Mutating a nanobody against a cupredoxin-like domain

The target, a cupredoxin-like domain-containing protein from Actinomycetes: MALELAGSPWAASRVAQTVGFSGAPADVAAATVVGGQQMAVITARTGSYSPENVQVRSGVPTTLVVQSVGAQGCVRSFVIRGEQKVLPVHGETRVELGVLQPGRLDYACGMGMYTGVITIV

The starting binder, a nanobody: QVQLQESGGGLVQPGGSLRLSCAASGSISSIIAMGWYRQVPGKERELVATITSGGRTLFADSARGRFTISRGNAKNTVYLQMNNLKPEDTAVYYCWSGESPDTMDYTWGQGTQVTVSS

Modelled complex:
């Protein structure tokens, strides 16, 4: 049944590419898997992290790339798994998440005002 | 113009509990979030917990399931209930408050020492 597709660039599961869990009208983006490595990308701007929901596959080594585009304020205090990373105003920050189990992984600014979720399927 | 007064730290045996308090005074109506960071000497400080004015909470993975954060009946006091404490929870715990999401200028308390040792 919804078993993941292994090792094929053309055999990506529909579930692994896009999954909306809530029905809320939020941006959802799928991660990219190349050569057994998974990369998810979000953008930090003043007042937001975008998209608010990024879907990734479980069981694949995963890097989160945070692209800062004029980021000011608490978005620069990027918190995931209890670790704070201070983001630049412009530039890229890579966060090595490792191999993830199915579930959800929340991230937020240090004040908790701006949030997002990684949905792991 | 916000001032924070921490209390509740101390020495406790492994498996024990402590309740930290942080009382805010001054321009408290401007506060949009409060929380706790902790710092072990020689290491970077780490978030422990956040509570927003709307009641949303955020926890570090190391604290999830063992710690809770709440606002007191006066709404100007925040509590961190720490249960099942472990030696690795030993740190200085700093209360903080935030008044604008568009700046990283938090108000910080002076810190309270928590020591978990037999």

The site centred on a target loop running from Gly110 to Tyr114, with neighbouring residues including Cys74, Val79 and Gln84. All three CDRs of the binder met this loop, and its framework residues Tyr37 and Leu47 reached target Gln84 and Val79, respectively. Residues are numbered sequentially along each chain, not by an antibody scheme. Every structure and binding outcome here was computed, and none was measured.

Each design was made from the baseline, the best design up to that point, and compared with it. Mutations always refer to the binder.

1. R56S shortened a CDR2 arginine that hydrogen-bonded to the backbone of target Gly112. The variant's predicted binding was weaker than that of the baseline. No reliable pose emerged; serine was probably too short to make the same bond.

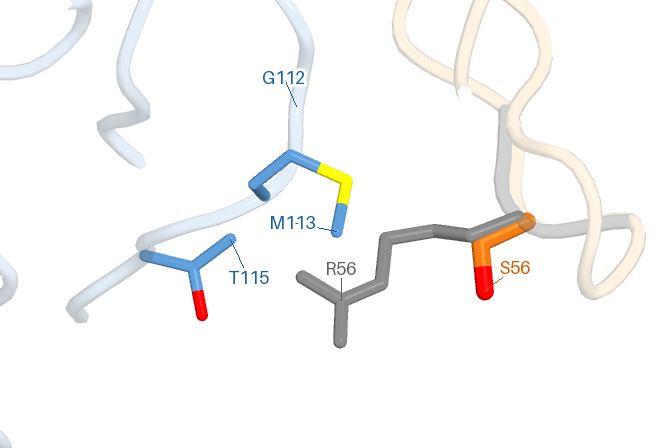
R56S beside target Gly112, Met113 and Thr115, with the old side chain gray, the new one orange and target residues blue, as in all close-ups. The close-ups each come from a single predicted structure, whose polar contacts are dashed; the description keeps to bonds found in a majority of the models.

2. A33M lengthened a CDR1 alanine that rested against target Met111. With it in place, the binder was predicted to fall far short of the baseline. The complex could not be modelled with confidence, suggesting that the space beside Met111 held little more than a methyl group.

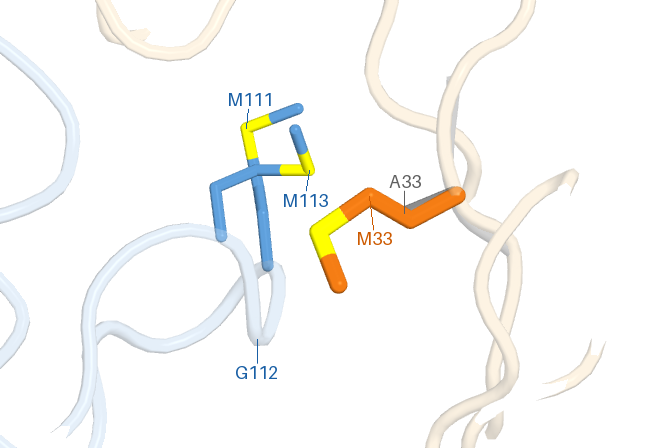
A33M with target Met111, Gly112 and Met113.

3. S100L replaced a CDR3 serine that only grazed target Met111. The mutation diminished predicted affinity. It gave no dependable pose, and so faint an original contact did not explain the loss.

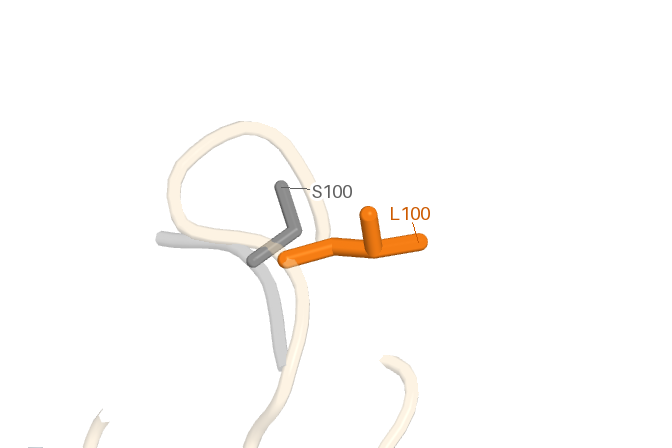
S100L, with no target residue near enough to be drawn.

4. A33F put an aromatic ring in place of the alanine against target Met111. Modelled binding was far weaker than the baseline's. The binder again found no convincing placement. Flexible methionine and rigid phenylalanine had fared alike, pointing to size as the likely problem.

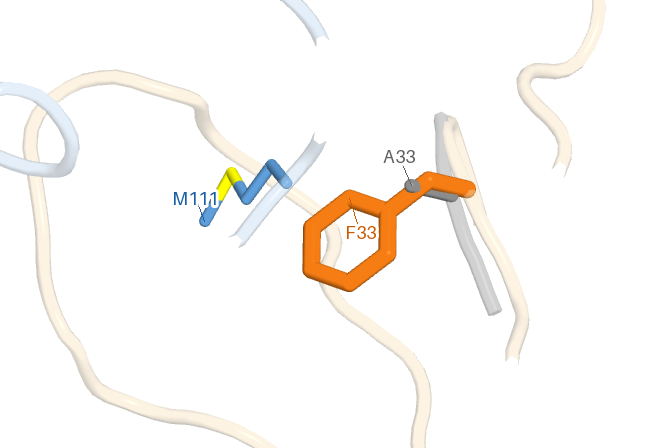
A33F next to target Met111.

5. P101F replaced a CDR3 proline that lay against target Met113 and Tyr114 and shared a backbone hydrogen bond with target Cys74. The resulting binder was expected to underperform the baseline. Its pose was uncertain. Proline restricts backbone rotation and may have held CDR3 in the shape these contacts required.

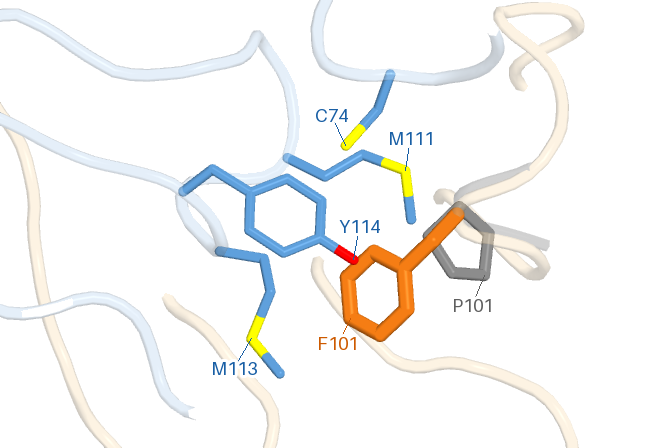
P101F among target Cys74, Met111, Met113 and Tyr114.

6. T52F enlarged a CDR2 threonine that lightly brushed target Met111, Gly112 and Met113. This sharply reduced computed affinity. No trustworthy complex was obtained, perhaps because the ring could not fit so close to the target loop.

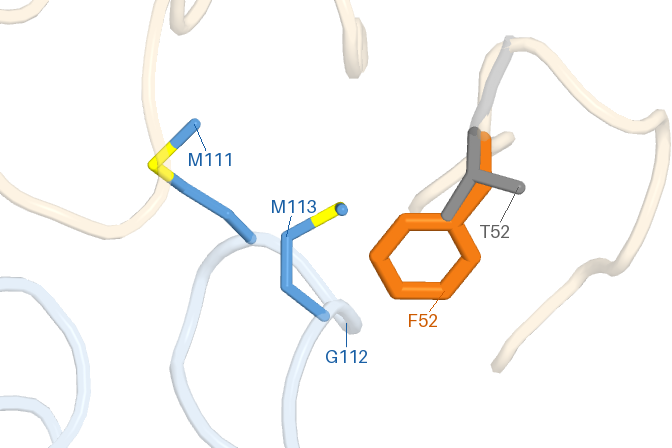
T52F facing target Met111, Gly112 and Met113.

7. T52N exchanged the same lightly touching threonine for asparagine. Predicted binding was far stronger than that of the baseline, and this design took its place. The pose shifted, Asn52 hydrogen-bonded to the backbone of target Met111 and Gly112, and binder Arg56 now also lay against Gly112. A compact amide probably suited the loop because it could reach backbone groups that threonine had left unengaged and phenylalanine could not hydrogen-bond to.

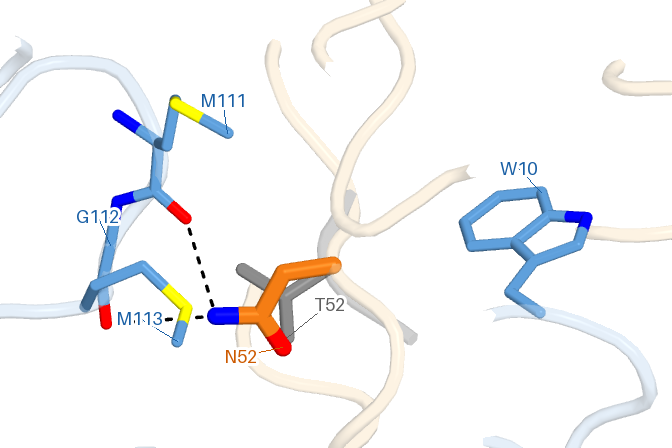
T52N with target Trp10, Met111, Gly112 and Met113.

8. S29M+I31G changed two CDR1 residues. In the baseline, now carrying Asn52, both made backbone hydrogen bonds with target Ala11, and Ile31 also leaned on target Trp10. The double mutant was predicted to roughly match the baseline, which was retained. Neither new residue kept a steady contact, and the pose moved. Binder Met104 left target Arg76, while binder Asp61, Pro101 and Asp102 gained contacts with target Gly82, Met113 and Thr46, respectively. The Trp10 and Ala11 contacts therefore seemed replaceable.

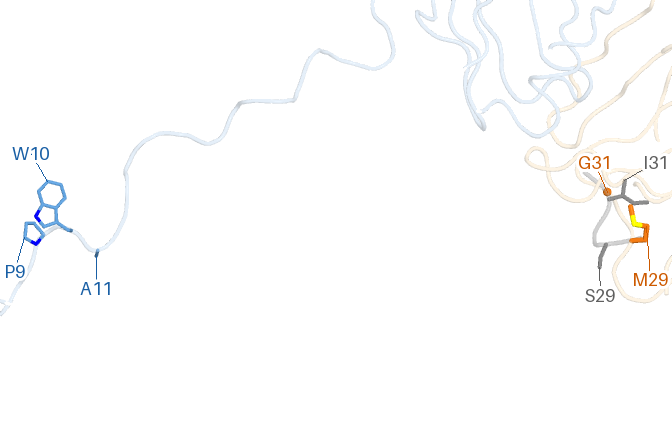
S29M+I31G near target Pro9, Trp10 and Ala11.

9. I32M+G55V altered a CDR1 isoleucine that sat against target Met111 and Met113, and a CDR2 glycine with no lasting target contact. Together the mutations lowered predicted affinity. Met32 touched both methionines, Val55 made no steady contact, and binder Leu58 lost its contact with target Gly110. Branched valine may have strained the CDR2 turn, but the two mutations were not tested separately.

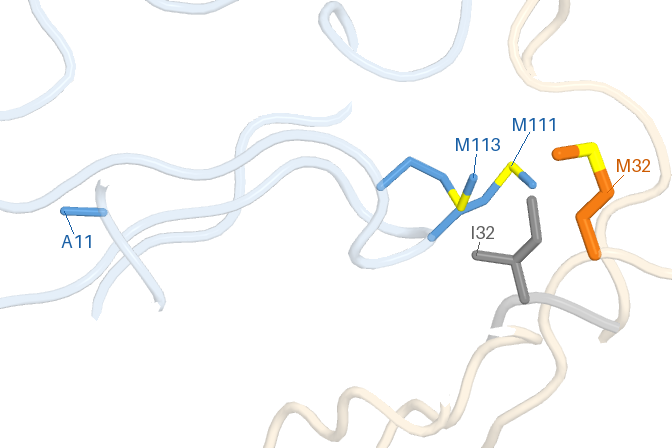
I32M with target Ala11, Met111 and Met113.

10. Y106P removed a CDR3 tyrosine that lay against target Met111. The variant's computed binding was much weaker than the baseline's. No pose could be assigned with confidence. Aromatic rings pair well with methionine, so losing this one was a plausible cause, although proline may also have distorted the backbone.

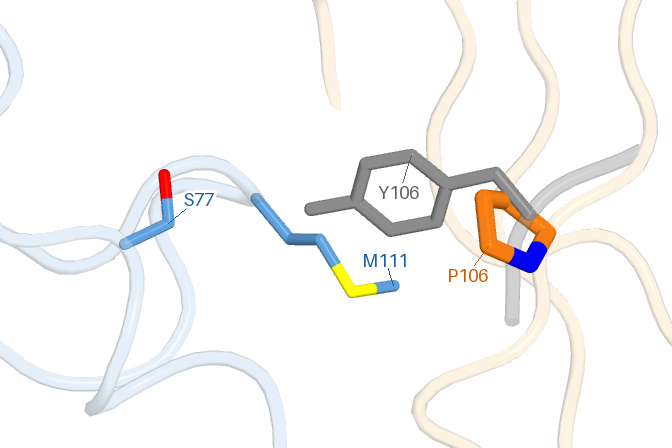
Y106P near target Ser77 and Met111.

11. L58I substituted an isomer for a CDR2 leucine that rested on target Ala108 and Gly110. In the prediction, the binder performed about as well as the baseline, and leucine was kept. Ile58 still touched Gly110 but met target Val79 instead of Ala108. This nonpolar patch apparently accepted either aliphatic shape.

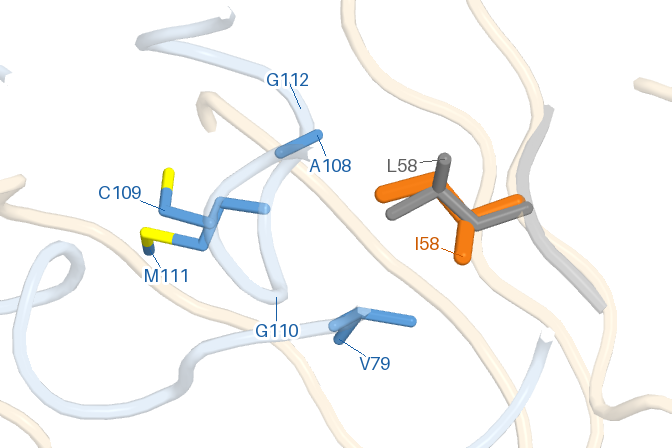
L58I against target Val79 and the stretch from Ala108 to Gly112.

12. L58F placed a larger, aromatic side chain where leucine met target Ala108 and Gly110. The mutation greatly diminished modelled affinity. Phe58 lay against target Ala108 and Thr115. Binder Thr50 and Ile51 gained contacts with target Gly112 and Trp10, and binder Arg56 bonded to Thr115. However, binder Thr50 and Asn52 lost their hydrogen bonds to the target backbone at Gly110, Met111 and Gly112. The ring probably pushed CDR2 out of register, at a cost the new contacts could not repay.

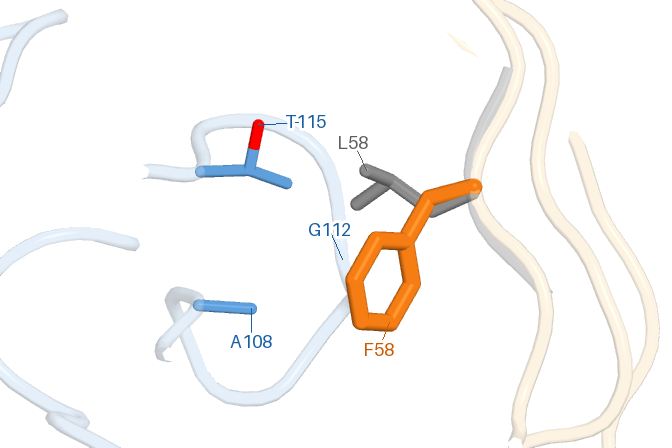
L58F with target Ala108, Gly112 and Thr115.

13. F59L trimmed a CDR2 phenylalanine that made only glancing contact with target Gly82. Predicted binding was stronger than that of the baseline, so the design became the new baseline, carrying T52N+F59L. Leu59 touched Gly82 just as lightly, and the contacts did not account for the gain.

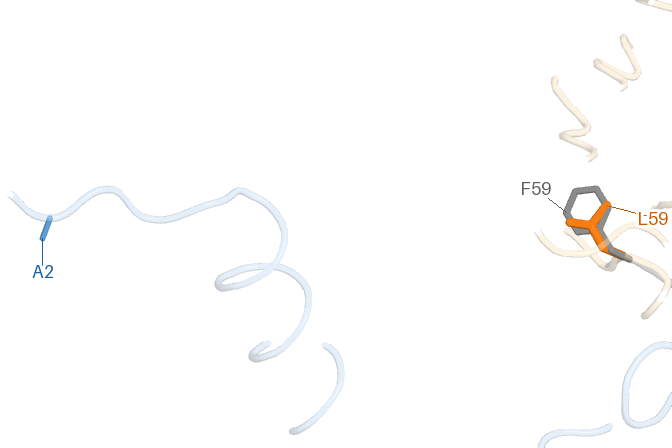
F59L with target Ala2.

14. L58H introduced a polar ring in place of the leucine on target Ala108 and Gly110. The binder was now expected to perform far below the baseline. No reliable pose was found. Histidine likely matched neither the shape nor the nonpolar character of the patch.

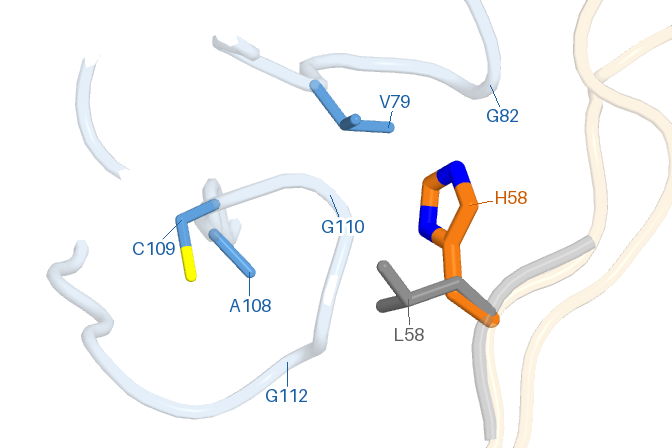
L58H near target Val79, Gly82, Ala108, Cys109, Gly110 and Gly112.

15. L58N+L59A replaced both adjacent leucines, the first seated on target Ala108 and Gly110, the second skimming target Gly82. The pair cut predicted affinity severely. The binder's placement became uncertain. An amide on a nonpolar patch was a reasonable suspect, since only isoleucine had been tolerated in place of Leu58, but L59A may have contributed.

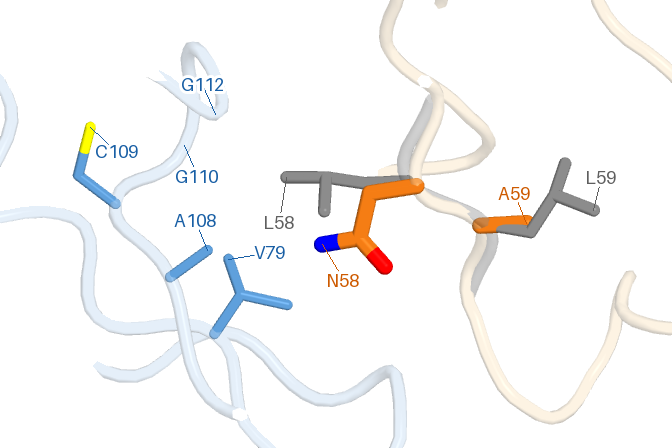
L58N+L59A near target Val79, Ala108, Cys109, Gly110 and Gly112.

16. L59R+Y106S changed the leucine that skimmed target Gly82 and the tyrosine that lay on target Met111. Modelled binding was far weaker than that of the baseline. Arg59 still only grazed Gly82, and Ser106 held no steady contact. Binder Thr50, Asn52 and Leu58 lost their packing against target Met111, Met113 and Ala108, respectively, although binder Ile32, Pro101 and Asp102 picked up target Val15, Met113 and Thr46. As with Y106P, loss of the ring was a plausible cause, but the arginine's share could not be separated.

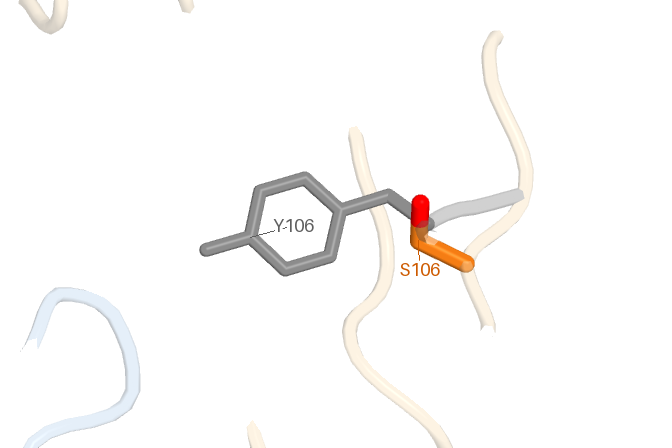
Y106S, with no target residue within drawing range.

17. R56L+L59F restored phenylalanine near target Gly82 and replaced the arginine that bonded to the backbone of target Gly112 and lay against Gly112 and Thr115. This binder was predicted to underperform the baseline. Leu56 merely brushed Gly112, and Phe59 stayed peripheral. Binder Asn52 lost its contact with target Met113, while binder Pro101 gained one. The missing hydrogen bond may have mattered, as with R56S, but reversing the favorable F59L could itself have explained the decline.

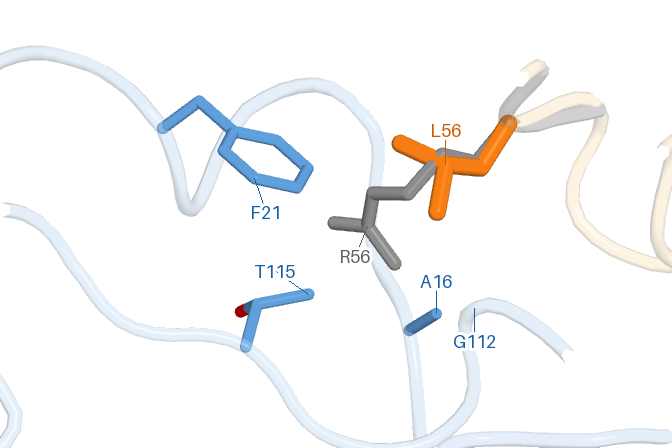
R56L with target Ala16, Phe21, Gly112 and Thr115.

18. G54R+T103V replaced a CDR2 glycine that had no steady target contact and a CDR3 threonine that lightly touched target Gly73, Cys74 and Met111. The mutations enhanced predicted affinity, and both were kept. Arg54 lay against target Met113 and hydrogen-bonded to its backbone, while Val103 only grazed Gly73 and Met111. Binder Pro101 gained contact with Met113, and binder Asp102 met target Thr46 and hydrogen-bonded to target Tyr114. Arginine's reach to the loop backbone offered an attractive explanation, but CDR3 also gained contacts, and neither mutation was tested alone.

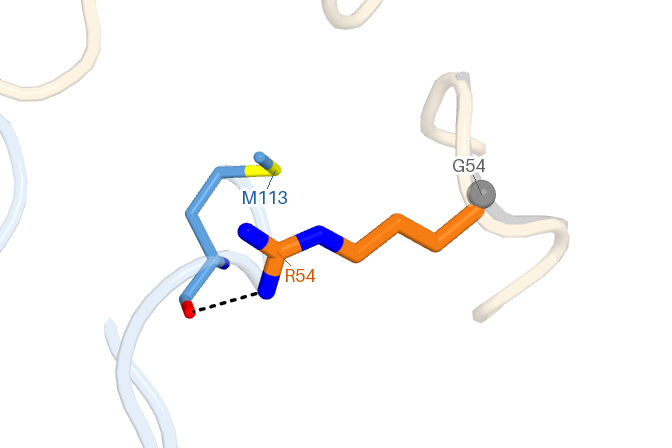
G54R beside target Met113.

The best design overall carried T52N+G54R+F59L+T103V. Its interface was modelled with confidence, and its predicted binding was far stronger than that of the starting nanobody.

Its sequence: QVQLQESGGGLVQPGGSLRLSCAASGSISSIIAMGWYRQVPGKERELVATINSRGRTLLADSARGRFTISRGNAKNTVYLQMNNLKPEDTAVYYCWSGESPDVMDYTWGQGTQVTVSS

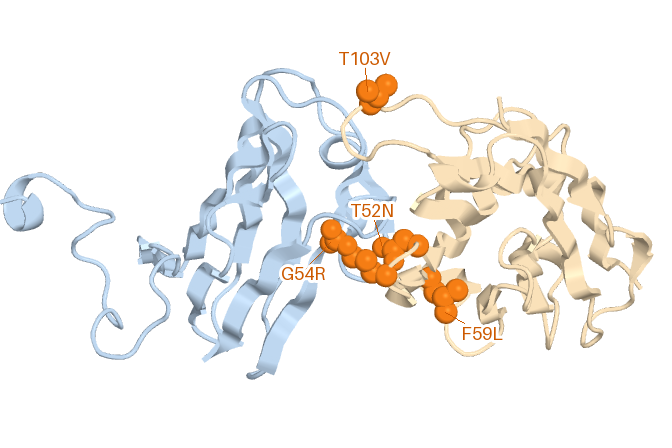
The final complex, with the target pale blue, the binder pale orange and the side chains that differ from the start shown as orange spheres.

The predictions favored a binder that engaged both the backbone and the methionines of the target's Gly110–Tyr114 loop. In CDR2, Thr50, Asn52, Arg54 and Arg56 together hydrogen-bonded to the target backbone from Gly110 to Met113. A compact amide at binder position 52 had the clearest support, and long hydrogen-bond donors appeared to suit positions 54 and 56. Binder Ile32, Ala33, Trp96 and Tyr106 surrounded target Met111, with a small side chain preferred at 33 and the aromatic ring apparently valuable at 106. Binder Pro101 was best retained against target Met113 and Tyr114. The patch formed by target Val79, Ala108 and Gly110 suited leucine or isoleucine at binder position 58, and leucine outdid phenylalanine at 59 for reasons the contacts did not reveal.

The predictions disfavored bulk at binder positions 33 and 52, aromatic or polar side chains at 58, leucine at 100, and replacement of Arg56, Pro101 or Tyr106. New contacts elsewhere seemed a poor exchange for hydrogen bonds to the target's central loop.